Mutations in a minibinder against a DUF5063 domain-containing protein

The target is a DUF5063 domain-containing protein from Gammaproteobacteria.

Target sequence: MEVLTRPSPVSDAPCSELVSLVQRYCSLIESSTRGRLHWLPEVAVLLPRLHALIAPLSAAGLGAGHVPPVDLDARFELFSHLRRLLADRDAYWLEFDLASEGDEAMSGSLADDLTDIYCELKAGLCAYDEDPEWALAAWCAGYELHWSRHLLDAERHLSMLIADGRL

Starting binder sequence: MTIARARELVEELMERAPSPALRRSLYLVYLALRRSRSAREILRAIEELLDEYGGEAAELRRRYDEAVAQ

Co-folded model of the target and the binder:
């Protein structure tokens, strides 16, 4: 009997690298709650790498999961923490909004983006050891339906902060 | 009132919420309407929520009324 004849999705190089980046992202966000300096520059470098791994996996049709339950109190506490930490670096405009005259274009928060991504990734990570295939499917499904737009908005805003010397 | 000011009001009310339940409800308003293009929609959601909570929300209602009057 060959118990190891079928490798798990975790052992595939792209999936293993994705899990590693998910672990690192969650650790960076958690370390911000413990006062670690320089977490934001590391996030800015990490998000494009995460994007490059998740997008092809999602496009290959791996997503078939459901959205995990949300602990709204924990989500709010993280959001509030990140908002205070980011301060004037938090809010940004969505320039592609054709209704951008006046305040109608102001619609983004980096704290909200990072919190949304964290909650999605952490939920899968917590389930990962017991059901790695479910975790991967959930990340891919969530990417398509929920956090891909937050990822794009966050990457864009972090790029602008870098260009302005405000990271 | 502008959309940006309406969103700022939701955020302010969340910070001032006297109970976890009211804070969660305001946060749900924030999450549901963070991409809204209508300040009236946001204000209506706030007003309905404050009415639902009644006297518990009295200080938040006073702040809301002040903000709308400006």

All structures and binding effects described here are computed predictions, and none has been measured.

The first variant makes Y27E and R34E in the starting binder, which serves as the parent. Y27, in helix 2, lies against target L72, R75, F76 and F79 and hydrogen bonds to R75. R34, in the following loop, sits near target R75, forms a salt bridge with D112 and hydrogen bonds to H150. The pair is expected to weaken binding. The variant has no reliable placement on the target, so any reason is inferred from the parent: it loses a well-packed ring and brings an acid toward target D112, and either could be costly.

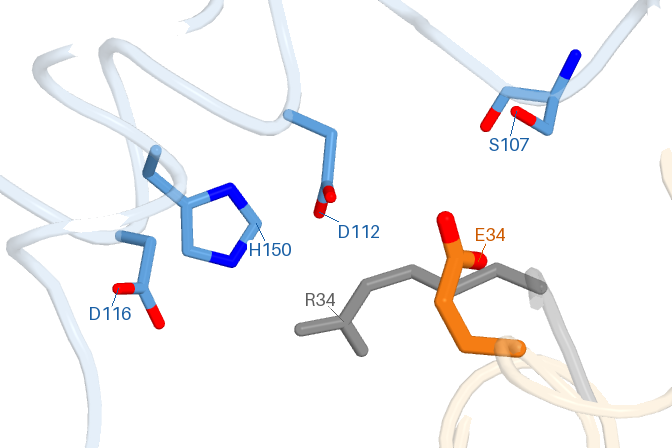
R34E overlaid on the parent's pose near target S107, D112, D116 and H150, with the old side chain gray, the new one orange and target residues blue. Here and below, any dashes link polar atoms that lie close in one sampled model; only those that persist from model to model count as bonds in the text.

R23P replaces a helix 2 arginine that pairs with target D73 and E77 and leans on F76. Carrying R23P, the modelled complex appears less stable than the parent's. Its geometry is uncertain, but proline cannot form those salt bridges and may also distort the helix.

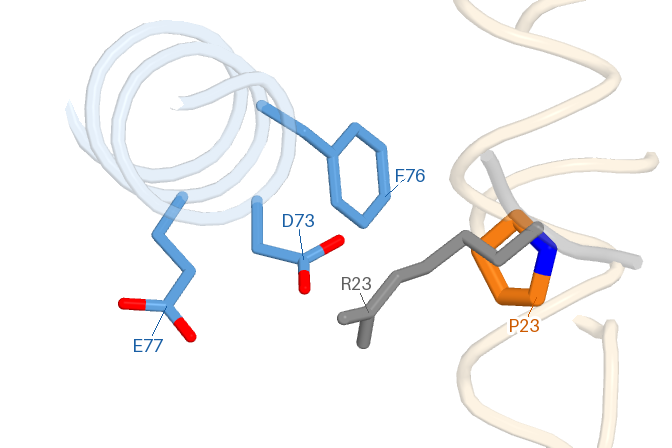
R23P with target D73, F76 and E77.

Y27R changes only the tyrosine that spans target L72, R75, F76 and F79. With Y27R, predicted binding comes out weaker than for the parent. No dependable pose emerges; arginine probably covers this largely nonpolar patch poorly and may be repelled by target R75.

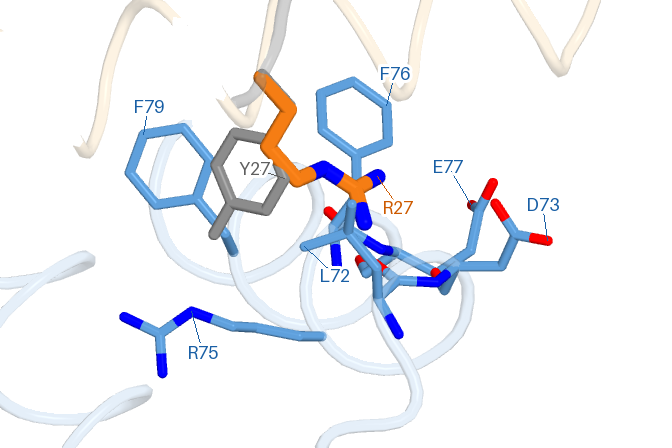
Y27R overlaid on the parent's pose, with target L72, R75, F76 and F79.

R24I removes a helix 2 arginine that rests on target L72 and forms a salt bridge with D73. The resulting binder underperforms the parent in the prediction. Its contacts are unresolved, though loss of the charge pair is a plausible cause.

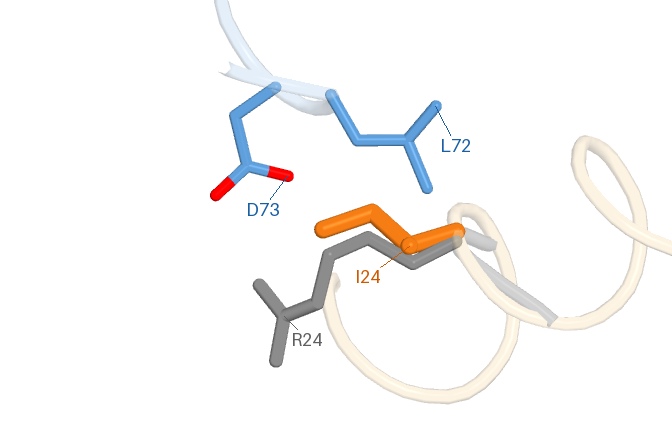
R24I overlaid on the parent's pose, beside target L72 and D73.

R34M and R35Y alter adjacent loop arginines, the first engaging target D112 and H150 and the second target D153. Together they are expected to weaken binding. The binder cannot be placed with confidence. Both mutations remove a partner for a target acid, and their effects cannot be separated.

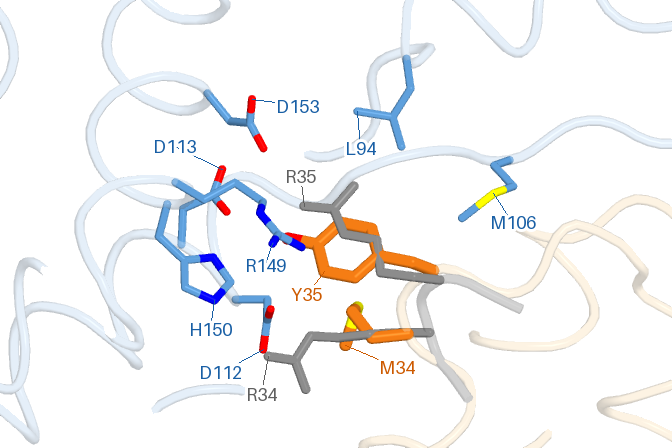
R34M and R35Y with target D112, R149, H150 and D153.

R24D and L31W change two helix 2 residues, the arginine paired with target D73 and a leucine touching target R75. With both in place, the computed complex appears less stable than the parent's. The pose is unreliable, leaving repulsion from target D73 and crowding by the tryptophan as possible causes.

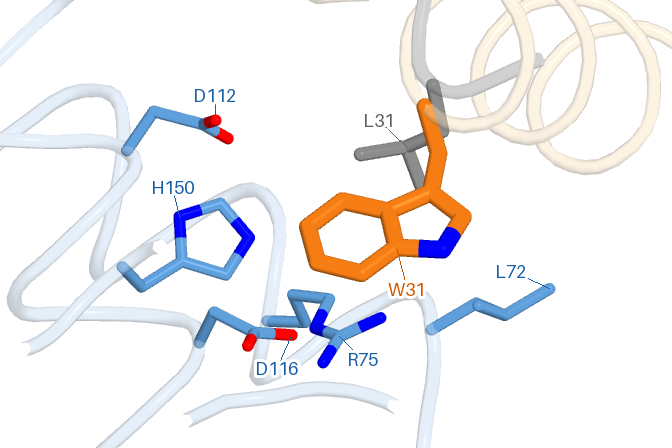
L31W with target L72, R75, D112, D116 and H150.

R24M puts a flexible, uncharged side chain where arginine meets target L72 and D73. Predicted binding comes out weaker than for the parent. No new contacts can be trusted, but the result suggests that a long side chain cannot stand in for the charge.

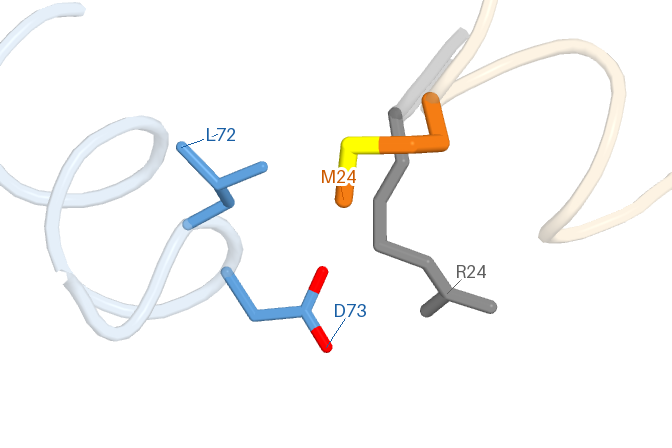
R24M beside target L72 and D73.

R35L replaces just the loop arginine that pairs with target D153. This binder is predicted to underperform the parent. It has no well-defined pose, and leucine may simply be a poor match for a charged part of the target.

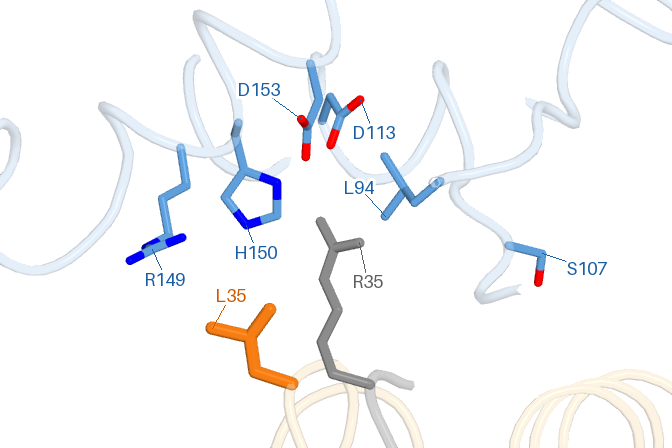
R35L with target L94, R149, H150 and D153.

Y30R exchanges a helix 2 tyrosine that lies against target F79. The mutation is expected to weaken binding. Where the arginine would sit is unclear, but lost packing between aromatic rings is a likely cost.

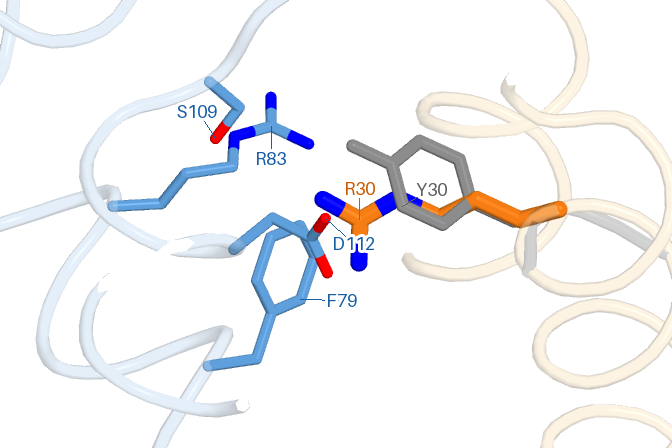
Y30R overlaid on the parent's pose, with target F79, R83, S109 and D112.

Y27W enlarges the ring that contacts target L72, R75, F76 and F79. Carrying Y27W, the modelled complex appears less stable than the parent's. The binding mode is uncertain. Aromatic character alone seems insufficient, perhaps because the site suits tyrosine's size and its hydrogen bond to target R75.

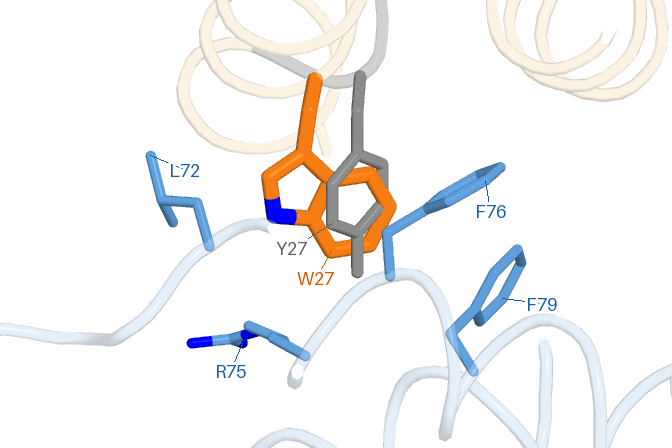
Y27W among target L72, R75, F76 and F79.

R7K and E11V both lie in helix 1, where R7 only grazes target M106 and S107, and E11 forms a salt bridge with target R83. With these mutations, predicted binding comes out much stronger, and the variant becomes the parent. K7 hydrogen bonds to the backbone of target S107, while V11 fits against target F79 and R83. Binder E8 now pairs with target R83, and binder A4 and R37 reach target A105 and F96, respectively. Valine plausibly extends the nonpolar interface while E8 takes over the salt bridge, although this variant cannot divide the credit between the mutations.

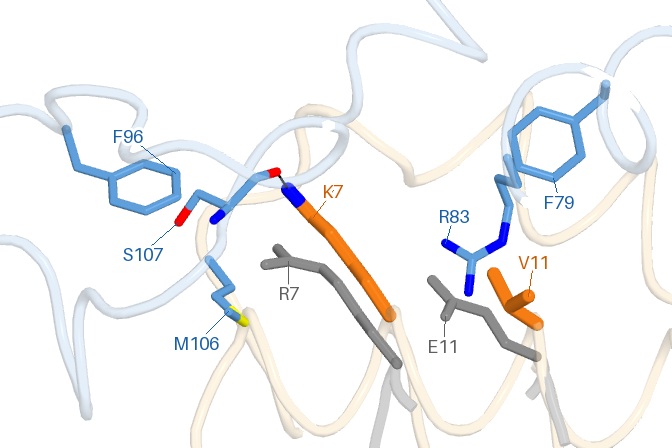
R7K and E11V with target F79, R83, F96, M106 and S107.

R24E reverses the charge of the arginine that contacts target L72 and D73. The binder underperforms the new parent by a wide predicted margin. E24 still touches target L72 but puts its carboxylate close to D73, so an attraction has probably become a repulsion.

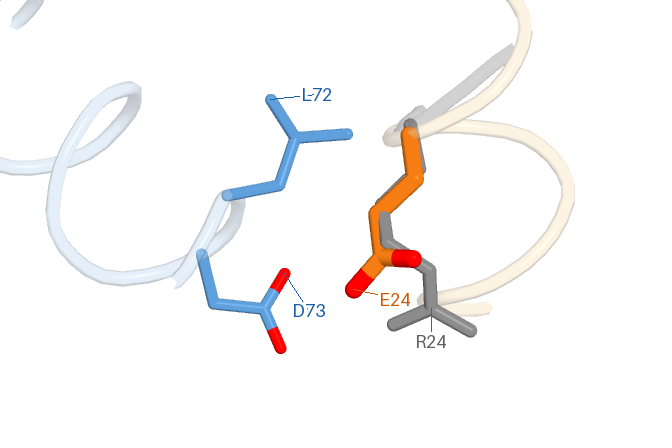
R24E beside target L72 and D73.

E15Y changes a helix 1 residue in marginal contact with target F76 and R83, and R23I accompanies it, removing the arginine on target D73, E77 and F76. The pair is expected to weaken binding greatly. No credible pose results. Lost salt bridges at binder position 23 would fit the R23P result, but the added tyrosine may contribute too.

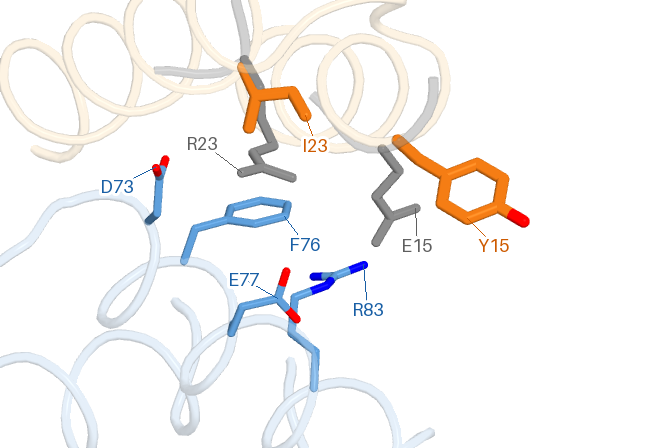
E15Y and R23I overlaid on the parent's pose, with target D73, F76, E77 and R83.

I3A shortens a residue near the start of helix 1 that touches target F96 in the parent. Carrying I3A, the computed complex appears more stable, and the mutation is kept. A3 makes no lasting target contact. Binder A4 leaves target A105 and M106, while binder R37 gains contact with M106. The smaller residue may let this target loop settle differently, but the contacts do not clearly explain the gain.

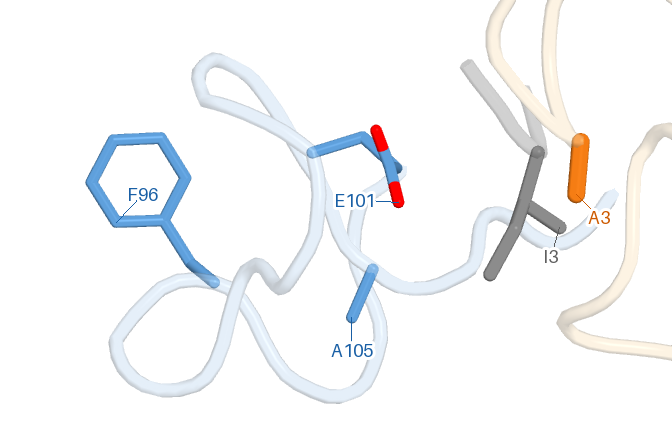
I3A with target F96, E101 and A105.

K7V and R24L replace the lysine bonded to the backbone of target S107 and the arginine paired with target D73. With both, predicted binding comes out weaker than for the parent. V7 still touches target S107 and L24 touches target L72 and D73, but the hydrogen bond and salt bridge are gone. Binder V11 also loses target F79, and binder R37 loses target M106. Nonpolar contact seems not to repay the lost polar interactions, though neither mutation is isolated.

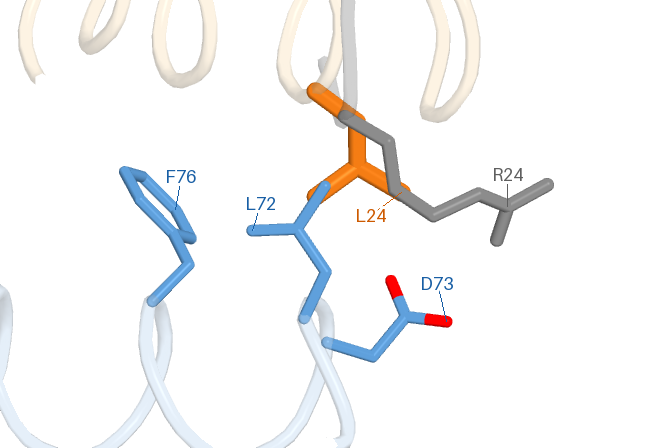
R24L with target L72, D73 and F76.

Y27D and R34N remove the ring on target L72, R75, F76 and F79 and the arginine that now bonds to target D112, D116 and H150. The binder is predicted to fall far short of the parent. D27 gains a salt bridge with target R75 but gives up the nonpolar patch, and N34 hardly reaches the target. One new charge pair apparently cannot offset the combined losses.

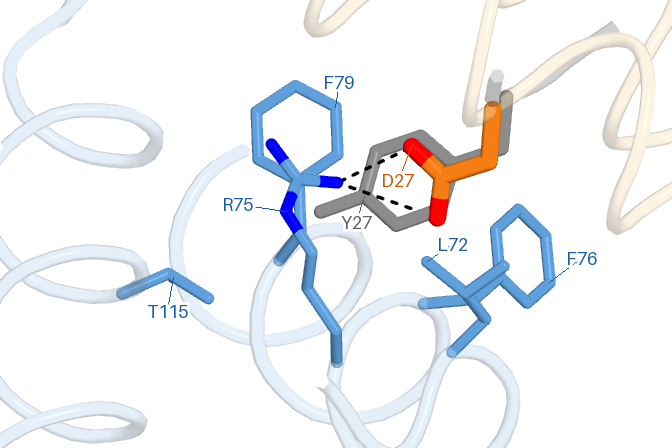
Y27D with target L72, R75, F76, F79 and T115.

M14A trims a helix 1 methionine that rests on target F76. It is expected to improve binding and joins the parent. A14 still touches target F76, and binder E15 now lies against that ring and hydrogen bonds to target S80. Binder L31 loses contact with target R75, and binder R34 loses its hydrogen bond to target H150. The smaller side chain probably lets helix 1 sit closer, which may outweigh those losses.

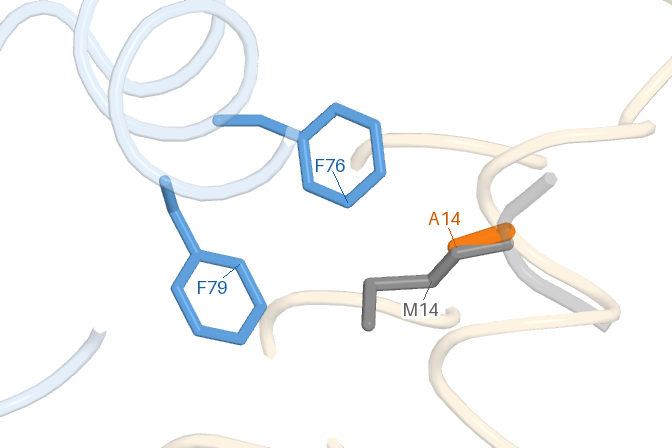
M14A beside target F76 and F79.

V11E restores the starting glutamate in place of the valine on target F79 and R83. Carrying V11E, the modelled complex appears far less stable than the parent's. E11 touches both residues and forms a salt bridge with R83, while binder E15 switches from target R83 to R84. Binder R35 gains a salt bridge with target D153, and binder Y30 loses target D112. The likely cost, despite the new charge pairs, is a carboxylate partly shielded from water against target F79. This single mutation supports a role for valine in the earlier gain from R7K and E11V.

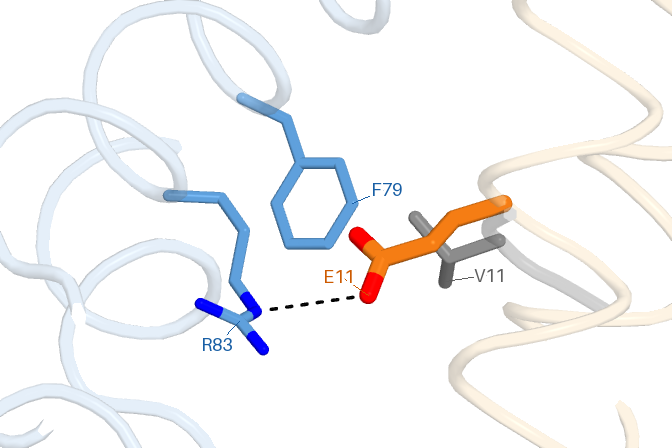
V11E beside target F79 and R83.

The best design in the series carries I3A, R7K, E11V and M14A, and is predicted to bind far better than the starting binder, with a confidently modelled interface.

Final binder sequence: MTAARAKELVVELAERAPSPALRRSLYLVYLALRRSRSAREILRAIEELLDEYGGEAAELRRRYDEAVAQ

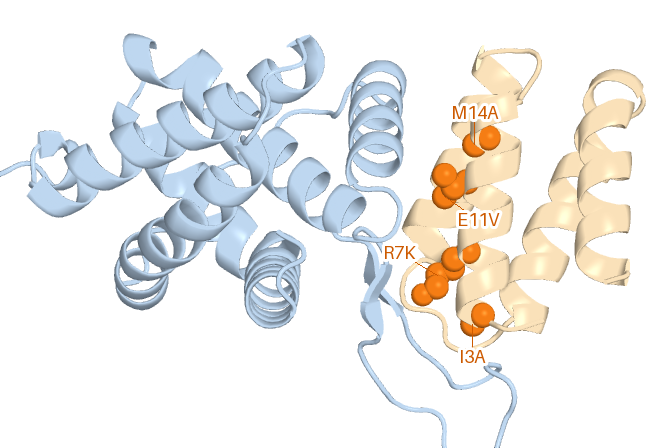
The final complex, with the target pale blue, the binder pale orange and side chains that differ from the start as orange spheres.

The predictions favor a binder that covers the target's helical patch of L72, F76 and F79 with side chains of well-matched size. On binder helix 2, that means tyrosines at 27 and 30, with L28 touching target L72, though that leucine is untested. On helix 1, it means a compact nonpolar residue such as valine at 11 and alanine at 14. Alanine is also preferred to isoleucine at 3, by the target's loop.

Around this patch, the predictions favor binder arginines at 23 and 24 for target D73, and probably at 34 for target D112 and D116, although R34 is only ever changed alongside another residue. Binder position 35 prefers arginine to leucine, but its partners vary between models. In the final model, binder K7 bonds to target S107, binder E15 to target S80 and R83, and binder R37 to target E95. The changes to avoid are acids at binder positions 11 and 24, nonpolar replacements for R24, proline at 23, arginine at 30, and charged residues or tryptophan at 27. A new salt bridge is not predicted to pay when it puts charge on the target's aromatic patch.